The surface this binder covers is a patch of strands and loops, with one short helical stretch at its edge. It mixes greasy side chains with threonines, a few charged residues and exposed backbone, so a binder has to offer both nonpolar packing and well-placed hydrogen bonds. The target is the cyanovirin-N domain-containing protein from Favolaschia claudopus, and the binder is a 70-residue minibinder. Every structure and binding effect described here is computed by a model, and none has been measured in an experiment.

Target sequence: MHFFQTLTSFILASTCIGAAHALAVPDNNNALALRSPGELEARSNAAATCTLWTLIPNTANLRASCDTVDHKPHLTEIPISNCVANRNGGLACQKNGGAGGSCVFYDIKFGSTFFAISAHCKDDKGEIVTTVNFDMNQCFSNENGNLTC

Starting binder sequence: MAKELNKKVKAFLKKYKGMSEEEAEKELKKFAKTMKKIIGDPDIVKHMAEVIMMLFRANGGSFEKVLEEL

Backbone model:
């Protein structure tokens, strides 16, 4: 008597049938229902609606063209210190973080979905730490053509 | 408009690839006049032009290098 009856236990492979397809029809609304749509646009991701990023010469201030709610370009400026902190020589997103007091910024880069900056920052020991291409996009939002965080 | 501005800037830089800085400035002034008609805000157009020229100079006077960064 060979275990062909245990081969009927391969119908336990039927577990692959229902579960996989049920999970494969996950409610795309649930994945897309991570929408608080206005909140995501309003909180961060300024590169989605802002472009032409610069550092204002001899400052730690950004200038960019940001879209209004009416889809008009608006020229706006913001101190990096309003939205970025220096944490022991590294950059982090933080309201009123004050990074401009202990960092020298340079080499701003941008595209359709990002903007980034490099910096020399003083750490807690007073030594210089260099960050290359810090992702600024998570730190800044566009509120009706005005940069904020 | 930001994505439209990025597309137009990118298209400009591709078209004038390999141009001297003097030629690039002349062509940028023409492009800015065209964009002024589209955008209507001369301050935005001036800022756009300044950014393009700053990127051009920062990358050794080559639009090819500026395109790679945009």
């Amino acid at each position: 008597m060979h275990f062909f009856q245990t081969l009927t236990s391969f119908i336990l492979a039927s577990t692959c049938i229902g579960a996989a397809h049920a999970l494969a029809v996950p409610d795309n609304n649930n994945a897309l229902a991570l929408r608080s749509p206005g909140e995501l646009e309003a909180r961060s991701n300024a590169a989605a609606t802002c472009t032409l990023w610069t550092l204002i010469p001899n400052t730690a201030n950004l200038r960019a063209s940001c879209d209004t709610v009416d889809h008009k370009p608006h020229l706006t400026e913001i101190p990096i210190s309003n939205c970025v902190a220096n944490r022991n020589g590294g950059l982090a997103c933080q309201k009123n973080g004050g990074a401009g007091g202990s960092c020298v910024f340079y080499d701003i880069k941008f595209g359709s979905t990002f903007f980034a900056i490099s910096a020399h920052c003083k750490d807690d020991k007073g030594e210089i730490v260099t960050t290359v291409n810090f992702d600024m996009n998570q730190c800044f939002s566009n509120e009706n053509g005005n940069l904020t965080c | 408009m930001a994505k439209e501005l990025n597309k137009k800037v990118k298209a400009f830089l591709k078209k004038y690839k390999g141009m001297s800085e003097e030629e690039a400035e002349k062509e940028l002034k023409k492009f800015a006049k065209t964009m002024k008609k589209i955008i209507g805000d001369p301050d935005i157009v001036k800022h756009m032009a300044e950014v393009i020229m700053m990127l051009f100079r920062a990358n050794g006077g080559s639009f090819e290098k500026v395109l790679e960064e945009l």

In the starting design, the binder's first helix and the residues leading into it run along one side of the patch. M1 rests against the target's P73, and its backbone hydrogen-bonds to D67. A2 also makes a backbone hydrogen bond to D67 while its small side chain sits against T49, C50 and T51. L5 touches T51, and N6 both touches and hydrogen-bonds to it. The binder's third helix supplies the rest. I44 lies on P73, H74 and L75; H47 contacts L52, T54, R63 and L75, and its side chain hydrogen-bonds to the backbone of L52. M48 and V51 cover L52, with V51 also reaching T54 and F110. M54 meets T54, while L55 and the C-terminal L70 rest on F110. This design is the first running best.

Trial 1 makes the mutation M1V at the binder's N-terminus. It is predicted to leave binding about unchanged, so the running best stays as it was. Methionine's contact with P73 and the backbone hydrogen bond to D67 both survive, and valine also touches H71. Elsewhere, the binder's E69 forms a salt bridge with the target's K109. A likely reason for the even result is that valine, though shorter, is still nonpolar and suits the same proline.

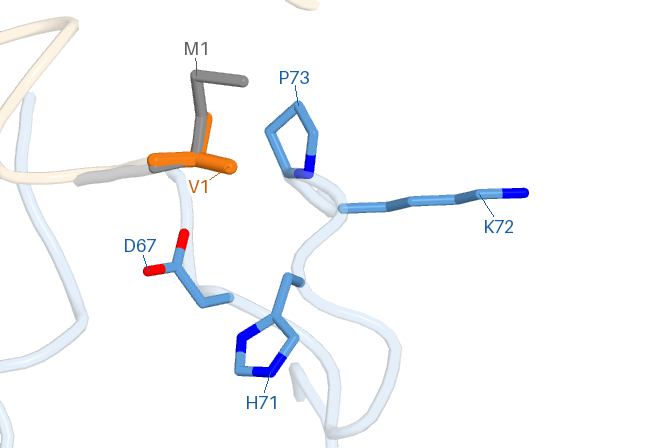
M1V beside the target's D67, H71, K72 and P73, with the old side chain in gray, the new one in orange and the target's residues in blue. Only one of the repeated predictions is pictured each time, with dashes for its possible hydrogen bonds; the description keeps to bonds found in a majority of the models.

Trial 2 makes the mutation D43K, on the third helix. Binding is predicted to hold about level, and the mutation is not carried forward. The aspartate only grazes the target's L75, and the lysine does the same. Swapping a negative charge for a positive one probably matters little here because the side chain has only a nonpolar neighbor, and a marginal one.

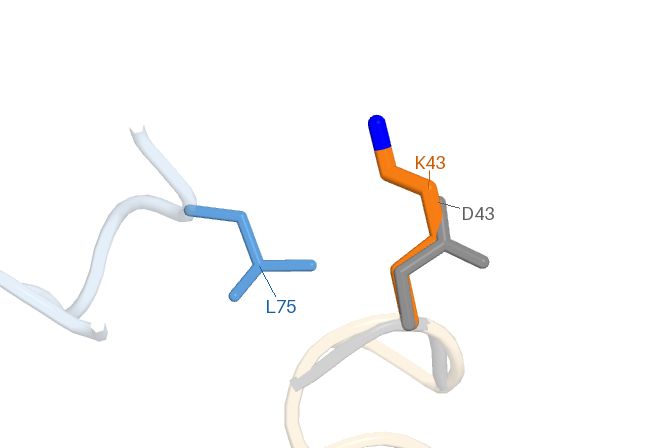
D43K near the target's L75, with the old binder laid onto the new pose.

Trial 3 joins two mutations on the first helix, A2H/V9W. Together they are predicted to weaken binding, and the running best stands. Histidine keeps alanine's contacts with T49, C50 and T51 and the backbone hydrogen bond to D67. It adds contacts with A48 and D67, and its side chain hydrogen-bonds to D67 and to the backbone of A48. At position 9, valine's slight touch on L52 disappears and tryptophan finds no steady partner on the target. M1 also reaches K72. The contacts do not explain the loss, since position 2 appears to gain, and the trial cannot say which mutation is responsible.

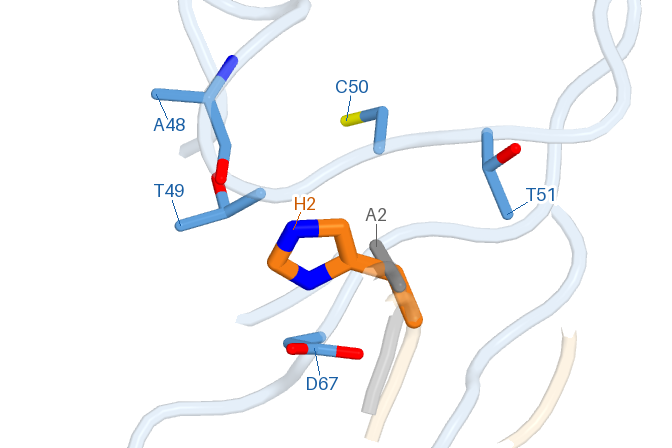
A2H among the target's A48, T49, C50, T51 and D67.

Trial 4 makes the mutation I39L, on the second helix. The model expects binding to stay about the same, and the running best does not change. Isoleucine is only at the fringe of P73, and leucine stays there too. Around it, L5 picks up contact with L52 while I44 lets go of L75. The two side chains are equally greasy and nearly equal in size, which probably accounts for the small effect.

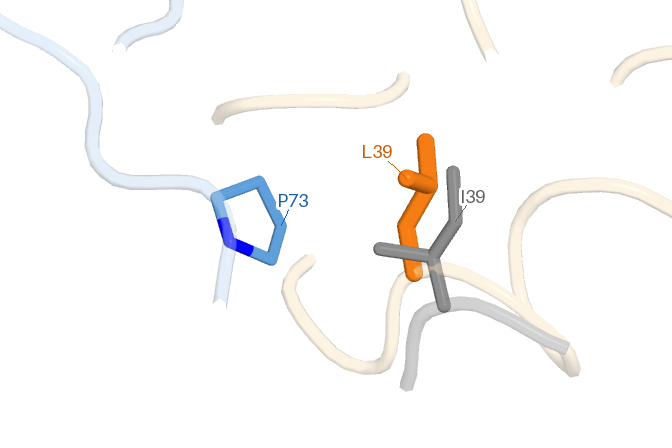
I39L at the edge of the target's P73.

Trial 5 combines A2D/M48R, one mutation on the first helix and one on the third. The pair is predicted to weaken binding severely, and neither is kept. Before the change, A2 sits against T49, C50 and T51 with its backbone bonded to D67, and M48 covers L52. Afterward the model no longer settles on a way for the binder to dock, so there are no new contacts to compare. Aspartate would bring a negative charge close to the target's own D67, and arginine would put a charge where methionine meets a leucine. Either could plausibly hurt, and the trial does not separate them.

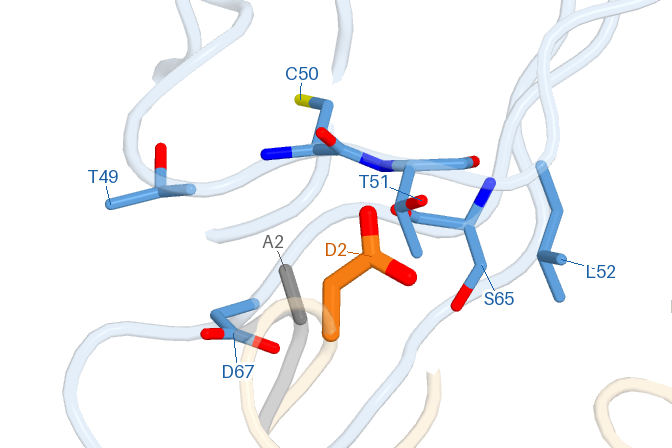
A2D near the target's T49, C50, T51, L52, S65 and D67, with the variant laid onto the earlier design's pose.

Trial 6 makes the mutation H47A, on the third helix. It is predicted to strengthen binding, and the variant becomes the running best. Histidine's hydrogen bond to the backbone of L52 goes, along with its contacts to L52, T54 and R63; alanine keeps only L75. Nearby, the binder's E50 now forms a salt bridge with the target's R63, and M54 reaches I108. N6 no longer packs against T51, and I44 gives up H74. The new pairing of opposite charges between E50 and R63 is the likeliest compensation for what histidine gave up, though this is an inference.

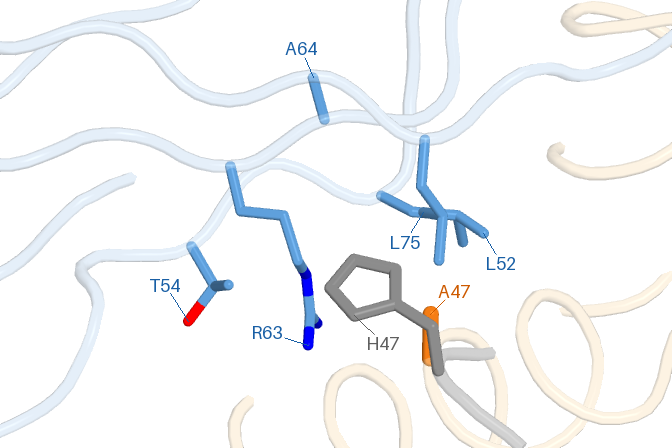
H47A facing the target's L52, T54, R63, A64 and L75.

Trial 7 makes the mutation M1K on this new running best. It is predicted to weaken binding by a wide margin, and it is dropped. Methionine rests against P73 while its backbone hydrogen-bonds to D67; with lysine, the model offers no dependable docked arrangement. One might expect lysine to pair with D67, but that does not rescue the variant. The likelier cost is replacing a nonpolar side chain with a charged one beside a proline.

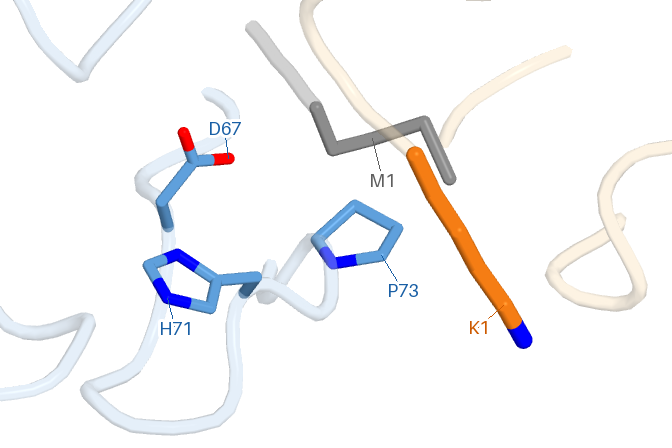
M1K near the target's D67, H71 and P73, with the variant laid onto the earlier design's pose.

Trial 8 pairs A2F/D43K. Binding is predicted to weaken severely, leaving the running best in place. Alanine's close contact with T49, C50 and T51 and its backbone bond to D67 give way to a variant with no reliable docked position. D43K alone makes little difference in the starting design, so suspicion falls on phenylalanine, whose bulk may not fit where alanine sits. The background has changed since then, however, so the blame is not proven.

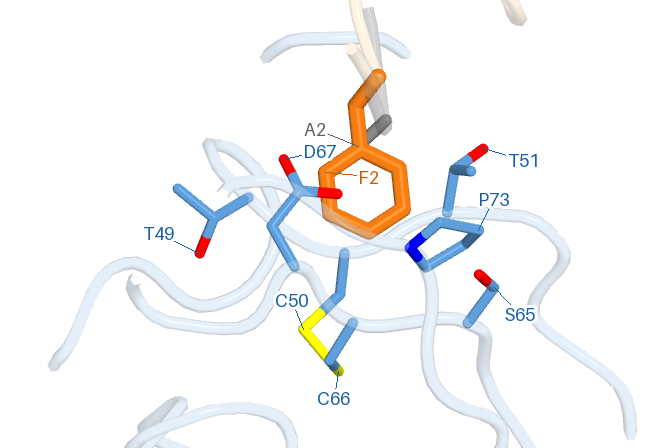
A2F near the target's T49, C50, T51, S65, C66, D67 and P73, with the variant laid onto the earlier design's pose.

Trial 9 makes the mutation I44V, on the third helix. The prediction is for roughly equal binding, and the running best keeps its isoleucine. Isoleucine touches P73 and L75; valine, one carbon shorter, holds P73 but loses L75. M54 also loses I108. The nonpolar character that suits P73 is preserved, which may be why trimming the side chain costs so little.

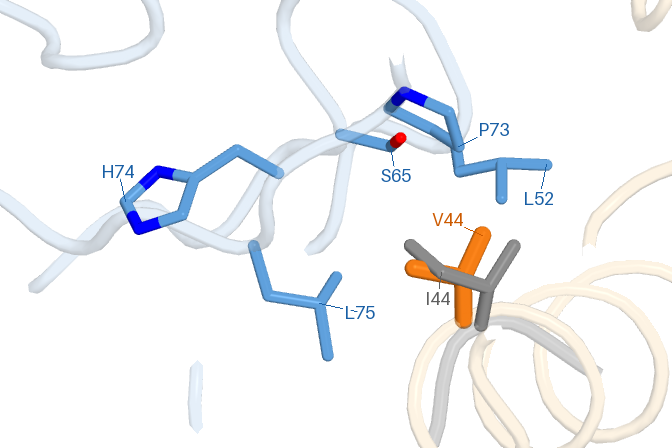
I44V beside the target's L52, S65, P73, H74 and L75.

Trial 10 joins K3M/E69K, changing both the first helix and the binder's C-terminal end. It is predicted to weaken binding, so neither mutation is carried forward. K3 only brushes A48, and methionine only brushes S112. The larger change is at position 69: glutamate's backbone is hydrogen-bonded to S112 and its side chain region lies against F114, whereas lysine has no steady contact. M54 loses I108 as well. Lysine would also carry a positive charge near the target's K109, a plausible source of repulsion, but the two mutations are not tested apart.

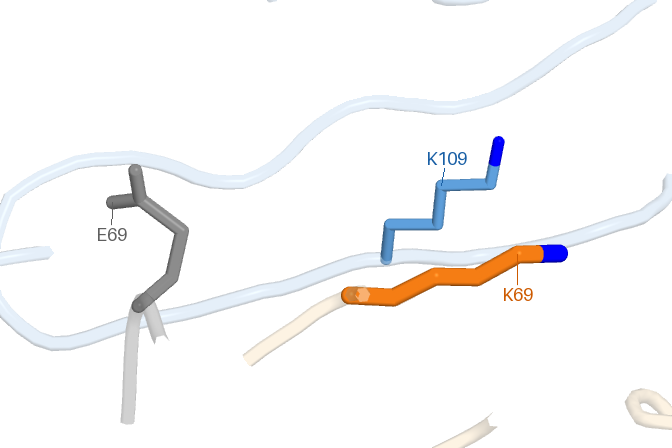
E69K near the target's K109, with the old binder laid onto the new pose.

Trial 11 makes the mutation L5F, on the first helix. This is predicted to weaken binding greatly, and leucine stays. Leucine rests against T51; once phenylalanine replaces it, the docked pose can no longer be trusted. Both side chains are nonpolar, so the larger, rigid ring is the more likely problem than any change in polarity.

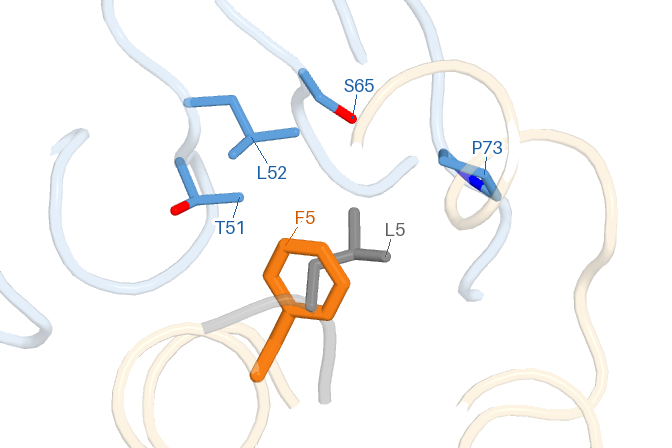
L5F near the target's T51, L52, S65 and P73.

Trial 12 combines K17D/A47Q. The pair is predicted to strengthen binding, and both mutations enter the running best. Position 17 lies in a binder loop and has no steady contact with the target before or after. At position 47, alanine touches only L75, while glutamine contacts L52, R63 and L75, and its side chain hydrogen-bonds to T54 and to the backbone of L52. L5 also gains L52, and N6 again packs against T51. Glutamine's polar end, which alanine lacks, offers a sensible reason for the gain, but K17D could contribute in a way the contacts do not show.

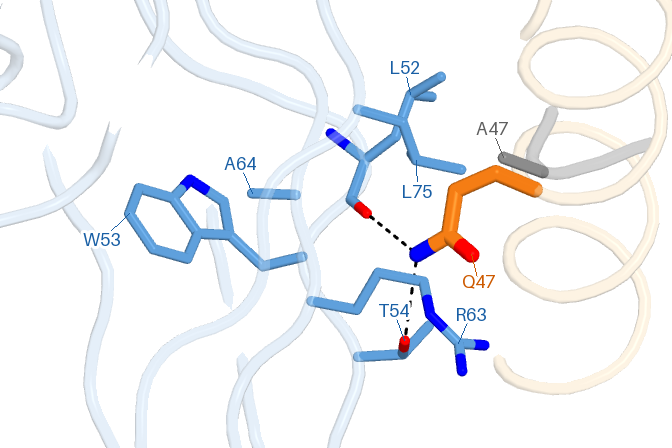
A47Q among the target's L52, W53, T54, R63, A64 and L75.

Trial 13 makes the mutation A2M, this time with nothing else changed. It is predicted to weaken binding drastically, and alanine remains. The familiar contacts with T49, C50 and T51, and the backbone bond to D67, are replaced by a variant the model cannot place with confidence. Methionine is as uncharged as alanine but much longer, so size is the probable fault.

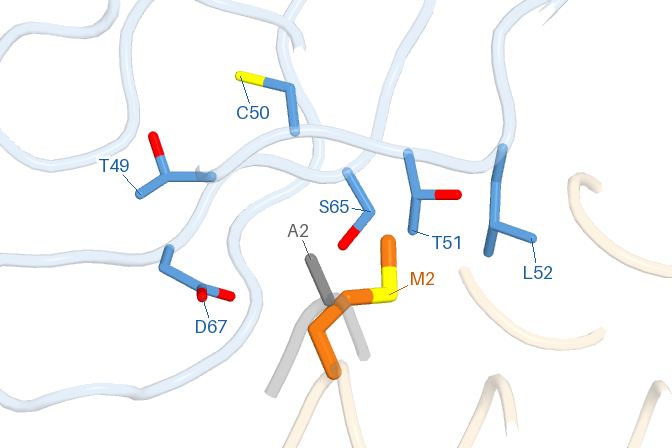
A2M near the target's T49, C50, T51, L52, S65 and D67, with the variant laid onto the earlier design's pose.

Trial 14 makes the mutation M1K again, now on the running best that carries D17 and Q47. Once more it is predicted to weaken binding severely, and it is not kept. Methionine's contact with P73 and its backbone bond to D67 are in place beforehand, and no trustworthy pose follows. The same reading applies: a charged side chain is a poor substitute for a nonpolar one against P73.

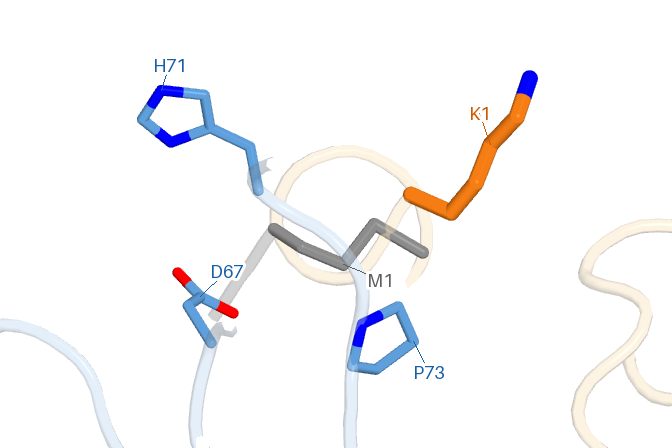
M1K on the newer background, near the target's D67, H71 and P73, with the variant laid onto the earlier design's pose.

Trial 15 makes the mutation N6W, on the first helix. Binding is predicted to weaken by a large margin, and the running best is unchanged. Asparagine both touches and hydrogen-bonds to T51, but the tryptophan variant has no settled placement on the target. Tryptophan is far bulkier and lacks asparagine's amide, and either difference could be to blame.

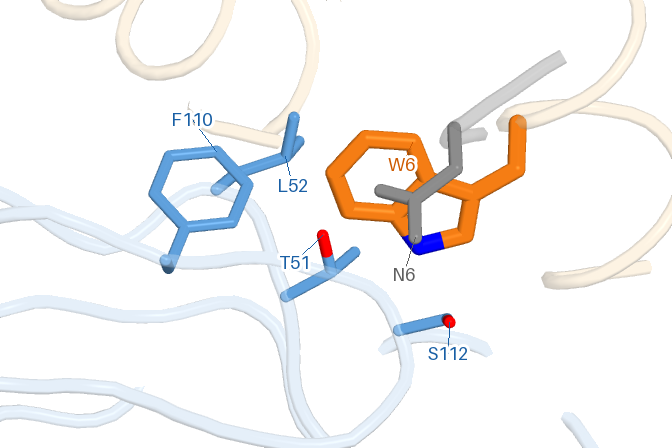
N6W near the target's T51, L52, F110 and S112, with the variant laid onto the earlier design's pose.

Trial 16 joins N6Q/V51M, on the first and third helices. The two together are predicted to weaken binding greatly, and neither is adopted. N6 starts out hydrogen-bonded to T51, and V51 lies against L52 and F110; afterward the model gives no firm docking to interpret. Glutamine keeps the amide but is longer, and methionine is longer than valine, so added length may be the trouble at one position or both.

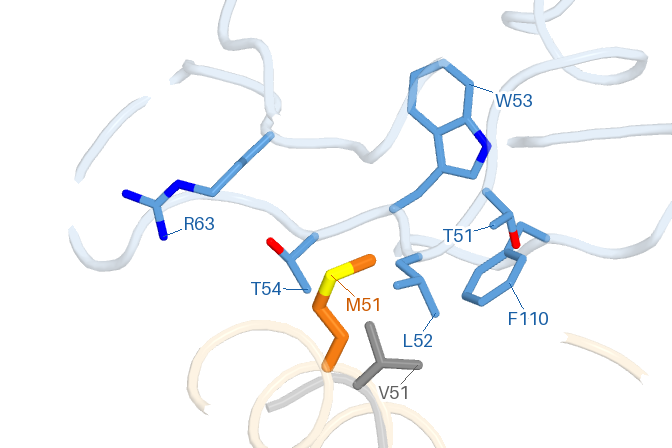
V51M near the target's T51, L52, W53, T54, R63 and F110, with the variant laid onto the earlier design's pose.

The overall best is the design from trial 12. It differs from the start by K17D and H47Q, and is predicted to bind far more strongly than the starting design.

Final binder sequence: MAKELNKKVKAFLKKYDGMSEEEAEKELKKFAKTMKKIIGDPDIVKQMAEVIMMLFRANGGSFEKVLEEL

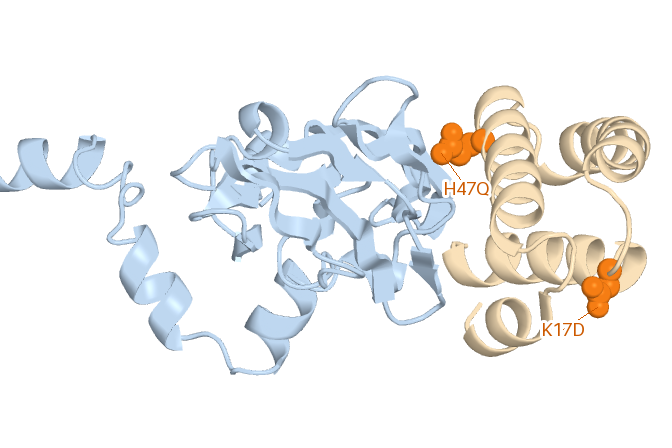
The whole final complex, with the target in pale blue, the binder in pale orange, and the side chains that differ from the start shown as orange spheres.

What this target wants, as far as the predictions show, is a closely fitted first helix and a third helix that mixes nonpolar packing with a few polar contacts. At position 1 they favor an uncharged, nonpolar side chain against P73: valine does about as well as methionine, while lysine fails on two backgrounds. At position 2 they favor alanine. Methionine alone is heavily penalized, and histidine, aspartate and phenylalanine all do poorly, though each of those came with a second mutation. Leucine at position 5 and asparagine at position 6 look equally worth keeping, since phenylalanine and tryptophan there are strongly disfavored; the case against glutamine at 6 is shared with V51M.

On the third helix, position 44 accepts isoleucine or valine against P73. Position 47 does better with alanine than with histidine, and better still with glutamine, which can hydrogen-bond to T54 and the backbone of L52, although K17D arrived in the same step. Keeping E50 free to pair with R63 also seems wise, as that salt bridge appears with the first gain and is still present in the final design. M48 and V51 cover L52 with nonpolar side chains, and the predictions give no reason to replace them, though each was changed only alongside another mutation. At the C-terminal end, E69 is best left alone on the same cautious terms, with L70 resting on F110. Positions 39 and 43, at the fringe, tolerate the single changes tried and offer little to gain from them. The main things to avoid are extra bulk along the first helix and a positive charge at position 1.